# Tuning a helical minibinder against a DUF2384 protein

The target, a DUF2384 domain-containing protein from Alphaproteobacteria (possibly one domain of it): MHGLAEAAQMPFVSEPVCASALLGGKRLLKQAVHDGLDAHQLIAAGLPGEALSYLEGQLTVLDAVAFEKAIGMSVRTLQRRRADPGQPLSVEQSGRVWKFAEILAKATAIMGSQRDAEEWLNEPAIGLNGHKPLDLLTTSAGAELVETLLGQIEYGVYV

The starting binder, 65 residues long: MTLEELREEYEEFLKKAYKLLKYLQKKVRENPGNRAIEREAEDELQKMIMEQFAYQMRIRRMERQ

The site on the target combined a loop, running through Pro124, Ile126, Gly127, Asn129 and Gly130, with neighboring helices. Those helices offered a largely nonpolar surface around Met111, Leu149, Ile153 and Gly156, while Asp116 and Glu119 formed an acidic patch with nearby Glu123. The binder's first helix met the loop, and its second ran across the whole site. All structures and binding effects described here were computed, not measured.

1. For K26Q, the predicted call was weaker binding. The binder's Lys26, in the first helix, had no lasting contact with the target, yet the glutamine version could not be placed on the target with confidence. The contacts did not explain the loss, and the starting design stayed.

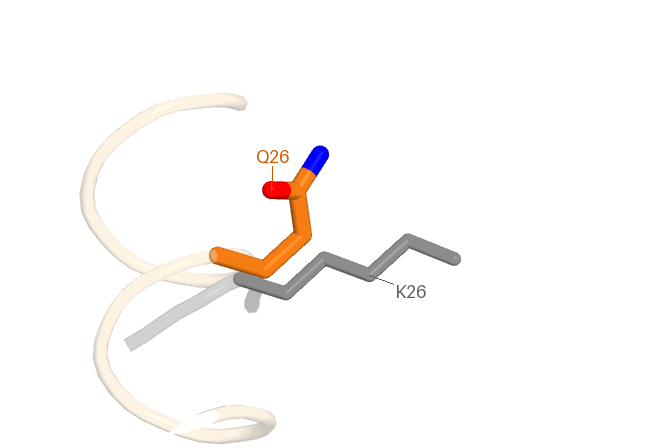
K26Q, with the old side chain in gray and the new in orange; target residues, blue in these close-ups, are too distant to appear. Here and below, any dashes link polar atoms that lie close in one sampled model; the description keeps to bonds found in a majority of the models.

2. The R64H substitution was predicted to reduce affinity. Near the end of the binder's second helix, Arg64 had formed salt bridges with the target's Asp116 and Glu119, while lying against the like-charged Arg115. Histidine is shorter and mostly uncharged, so it probably could not sustain that pairing. Its binding position was uncertain, and the mutation was dropped.

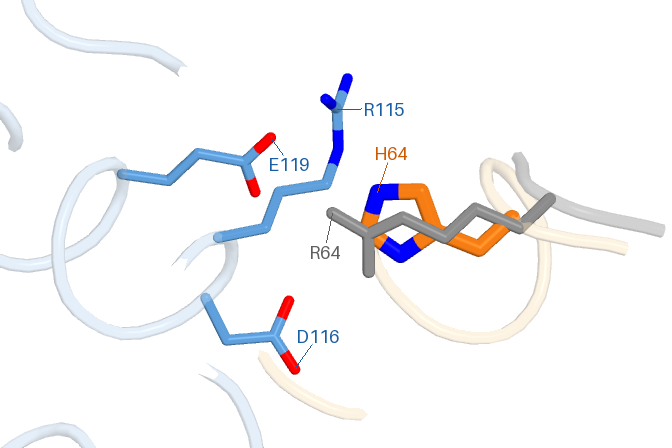
R64H beside the target's Arg115, Asp116 and Glu119.

3. The computed verdict on Q52H was much poorer binding. Gln52, in the binder's second helix, had hydrogen-bonded to the backbone of the target's Pro124 and Ile126 and rested against Ile126. Backbone groups demand precise geometry, which a rigid ring may be unable to match. No reliable arrangement emerged with histidine, and glutamine stayed.

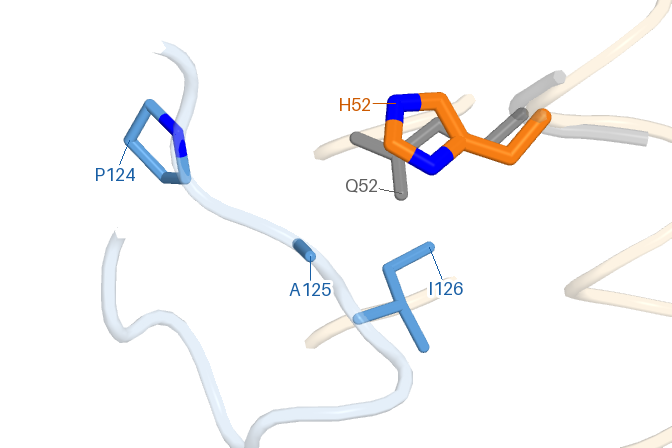
Q52H laid onto the earlier pose, near the target's Pro124, Ala125 and Ile126.

4. R39Q had an unfavorable predicted effect on binding. Arg39, in the binder's second helix, had made no consistent target contact, but the modelled complex became uncertain without it. With no lost contact to blame, the cause remained open, and the starting design stood.

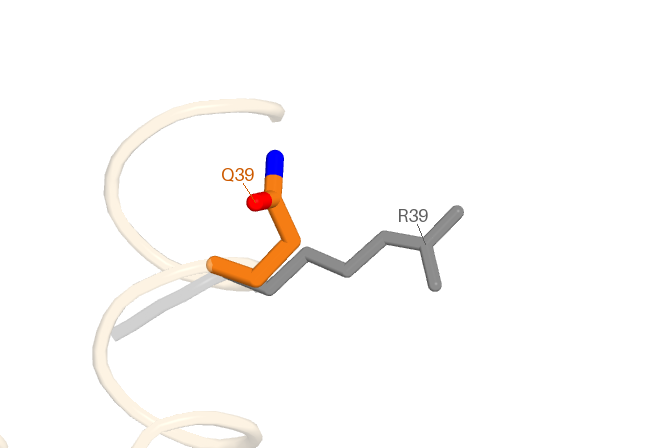
R39Q, with no target residue close enough to draw.

5. Following L20Y and R61A together, the binder was predicted to bind far more tightly. Neither position 20, in its first helix, nor position 61, in its second, steadily touched the target before or after. The only new encounter put the binder's Glu63 near the target's Glu119, a like-charge pairing that hardly explained a gain. An effect on the binder's own helices was possible, but neither mutation could be credited alone. Both were carried forward in the best design so far.

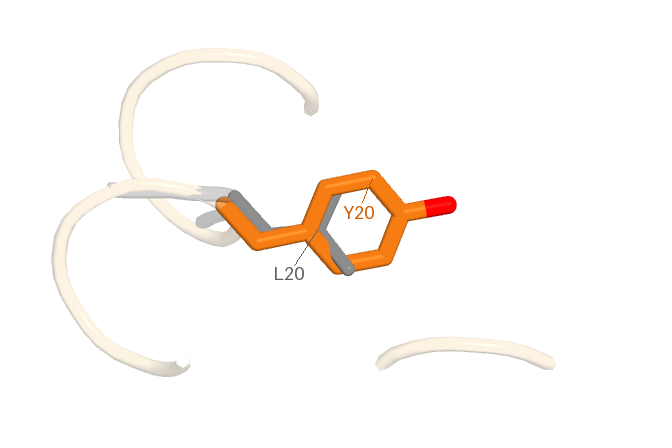
L20Y, with no target residue within drawing range.

6. Q46M was expected to improve binding. In the binder's second helix, Gln46 had hydrogen-bonded to the backbone of the target's Gln152. Methionine lay against that residue instead, and the binder's Phe53 gained contact with the target's Val157. A flexible, nonpolar side chain seemed to suit this edge of the hydrophobic surface better than an amide did. The mutation joined the best design so far.

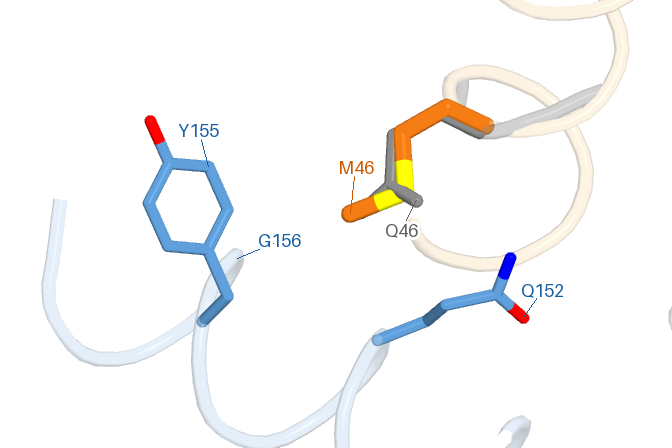
Q46M beside the target's Gln152, Tyr155 and Gly156.

7. For R64H, now made in the updated binder, the predicted call was much weaker binding. Here the binder's Arg64 had paired with the target's Asp116, still alongside Arg115. Histidine again left the placement unresolved, suggesting that the earlier gains had not made this salt bridge dispensable. Arginine was retained.

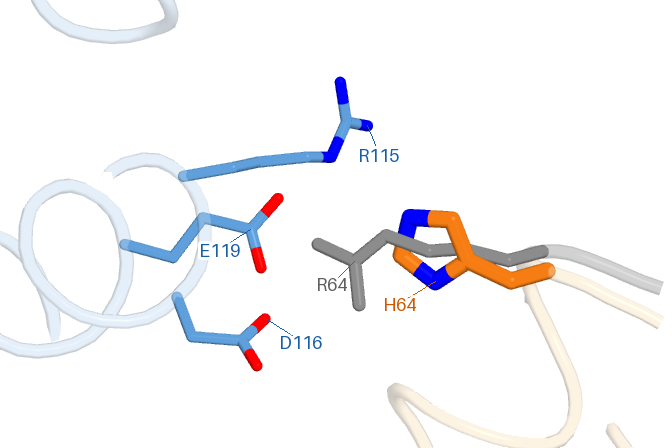
R64H laid onto the earlier pose, near the target's Arg115, Asp116 and Glu119.

8. The L45V substitution was predicted to be roughly neutral for affinity. Leu45, in the binder's second helix, had only grazed the target's Ile126 and Gly127, and the shorter valine made no lasting contact. The binder's Leu14 also lost touch with the target's Ile126, as did its Met50 with the target's Val157. These contacts apparently mattered little, but with nothing gained, leucine stayed.

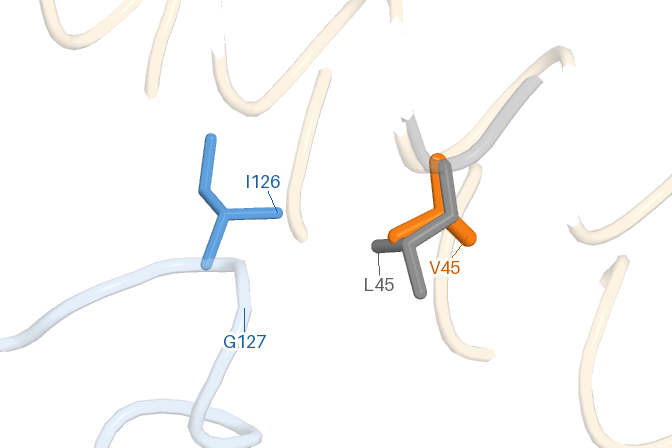
L45V beside the target's Ile126 and Gly127.

9. The computed verdict on R64Y was a large drop in binding. Tyrosine offered length and a hydroxyl group, but no positive charge to replace the salt bridge from the binder's Arg64 to the target's Asp116. As with histidine, no dependable complex emerged, and the mutation was discarded.

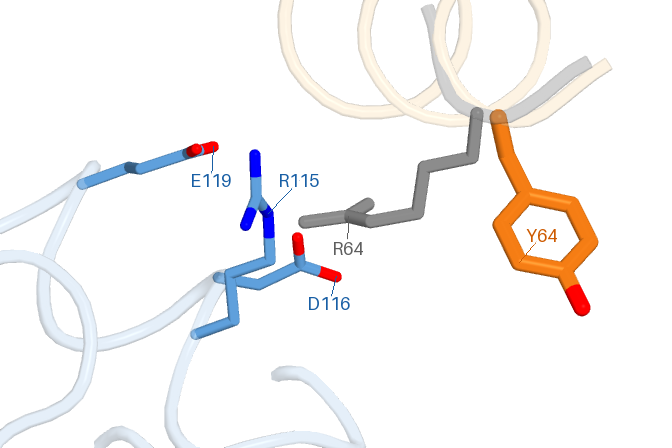
R64Y laid onto the earlier pose, near the target's Arg115, Asp116 and Glu119.

10. R60L had a strongly unfavorable predicted effect on binding. Arg60, in the binder's second helix, had lain against the target's Glu119 and formed salt bridges with both Glu119 and Glu123. Leucine can pack but offers nothing to carboxylates, which probably explained why the binder no longer settled convincingly. Arg60 stayed.

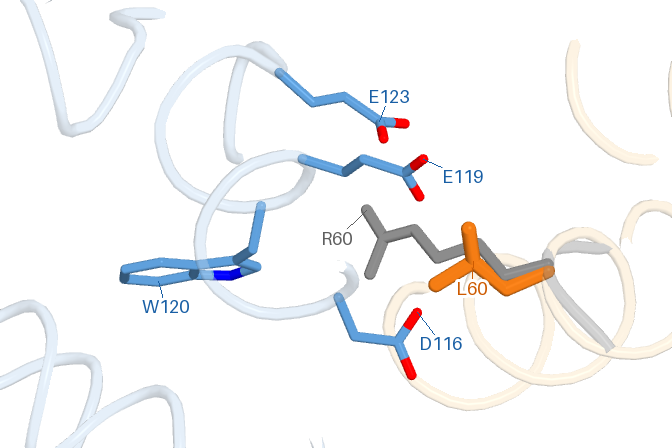
R60L laid onto the earlier pose, near the target's Asp116, Glu119, Trp120 and Glu123.

11. Following R60Y, the binder was predicted to bind far less tightly. Tyrosine can donate a hydrogen bond, but that seemed a poor substitute for arginine's charged pairing with the target's Glu119 and Glu123. The binding geometry was again uncertain, and the best design so far was unchanged.

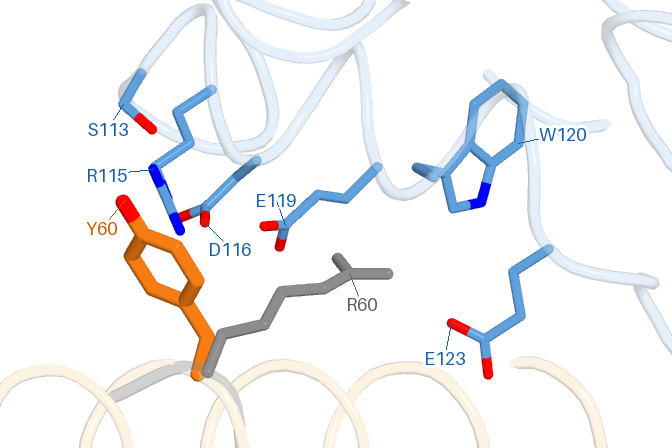
R60Y laid onto the earlier pose, with nearby target residues including Asp116, Glu119, Trp120 and Glu123.

12. K22E was expected to improve binding. Position 22, in the binder's first helix, had no persistent target contact as either lysine or glutamate, so the interface offered no direct explanation. One possibility was that glutamate steadied a helix rich in lysines. The mutation became part of the best design so far.

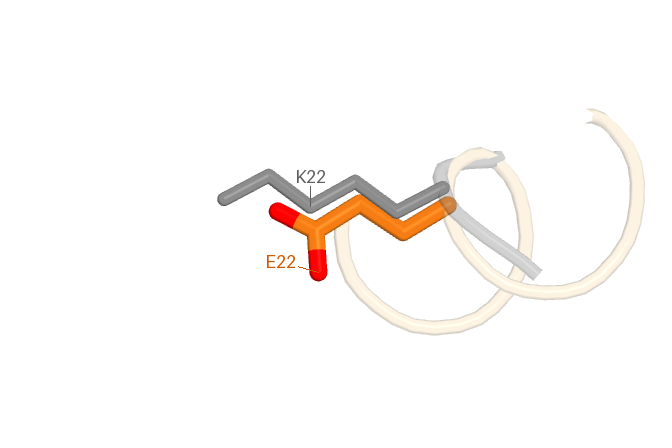
K22E, with no target residue near enough to show.

13. For Y18R, the predicted call was much weaker binding. Tyr18, in the binder's first helix, had covered the target's Ile126 and Gly130 and hydrogen-bonded to the backbone of Ile126. Arginine held no stable contact, the binder shifted, and its Met57 came away from the target's Met111. The flat ring and its hydroxyl likely anchored the binder on the loop in a way a flexible, charged chain could not. Tyrosine was kept.

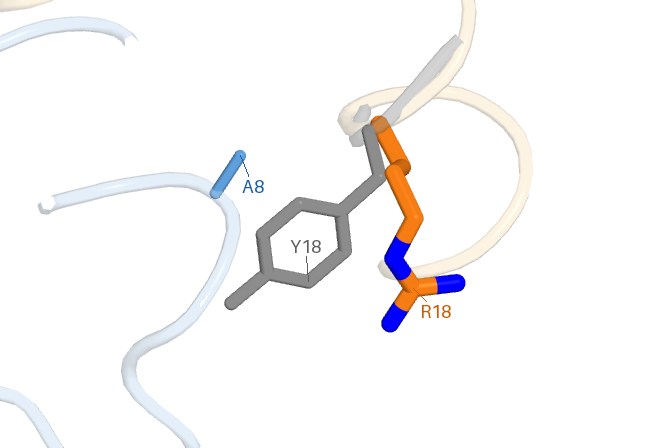
Y18R with the old binder laid onto the new pose, near the target's Ala8.

14. The M50L substitution was predicted to reduce affinity sharply. Met50, in the binder's second helix, had sat against the target's Ile153 and Gly156, whereas leucine reached only Gly156. The binder's Met57 gained contact with the target's Asp116, evidently without making up the difference. Both side chains are hydrophobic, so methionine's longer, unbranched shape was probably what mattered. It stayed.

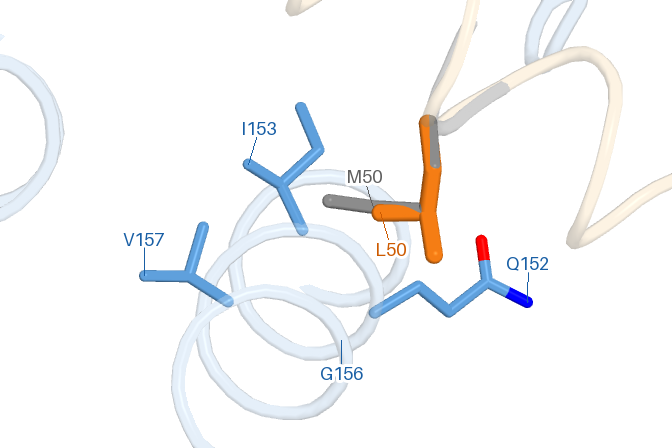
M50L beside the target's Gln152, Ile153, Gly156 and Val157.

15. The computed verdict on A17L with R60K was far poorer binding. Ala17, in the binder's first helix, had just brushed the target's Ile126, while its Arg60 had lain against the target's Asp116 and Glu119 and paired with Glu119 and Glu123. The double mutant could not be positioned reliably. Leucine may have crowded the loop, or lysine may have lacked arginine's broad hydrogen-bonding tip despite keeping the charge. The effects could not be separated, and neither mutation was kept.

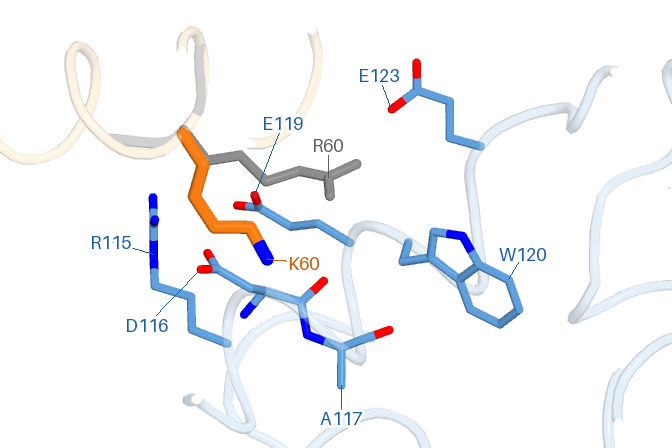
R60K laid onto the earlier pose, with nearby target residues including Asp116, Glu119, Trp120 and Glu123.

16. R64E had a strongly unfavorable predicted effect on binding. The binder's Arg64 had formed a salt bridge with the target's Asp116, which glutamate would be expected to repel, and no trustworthy complex resulted. Since histidine and tyrosine had also fared poorly, losing arginine's charge and reach may have been enough by itself. The mutation was dropped.

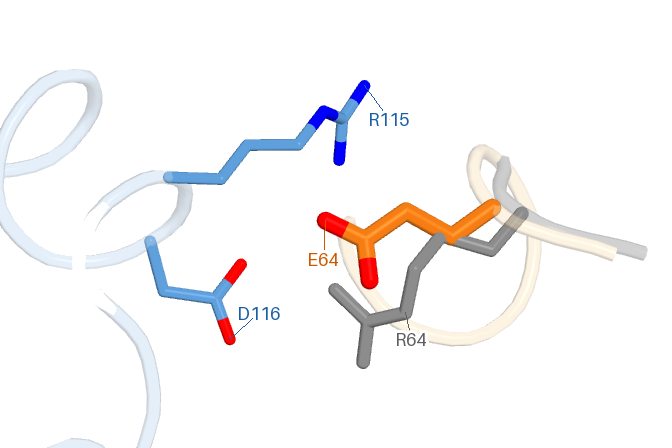
R64E laid onto the earlier pose, near the target's Arg115 and Asp116.

The best design overall carried L20Y, K22E, Q46M and R61A. It was predicted to bind far better than the starting design, with a confidently modelled interface.

Its sequence: MTLEELREEYEEFLKKAYKYLEYLQKKVRENPGNRAIEREAEDELMKMIMEQFAYQMRIRAMERQ

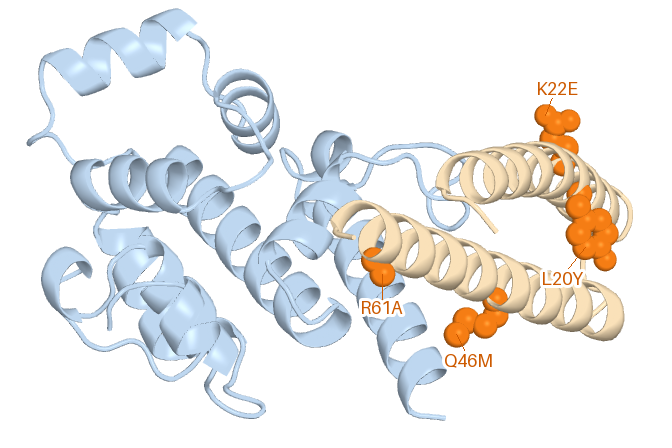
The final complex, with the target in pale blue, the binder in pale orange and the changed side chains as orange spheres.

At the target's loop, the predictions favored a binder that surrounded Ile126 and hydrogen-bonded to the backbone, with tyrosine at position 18 and glutamine at 52. The binder's Phe13, Leu14 and Met48 added nonpolar cover, while position 45 tolerated a smaller side chain.

On the target's hydrophobic helical surface, they favored flexible methionines at binder positions 46 and 50, against Gln152 and Ile153 respectively. The binder's Ile49, Phe53 and Met57 completed that face, though they were never varied.

At the acidic patch, they favored arginine at binder position 60, facing Glu119 and Glu123, and at 64, facing Asp116. Away from the interface, they preferred Tyr20 with Ala61, along with Glu22, Lys26 and Arg39, for reasons the contacts did not reveal. The changes to avoid, by these predictions, were removing the positive charge at 60 or 64, putting arginine at 18 or histidine at 52, and shortening Met50 to leucine.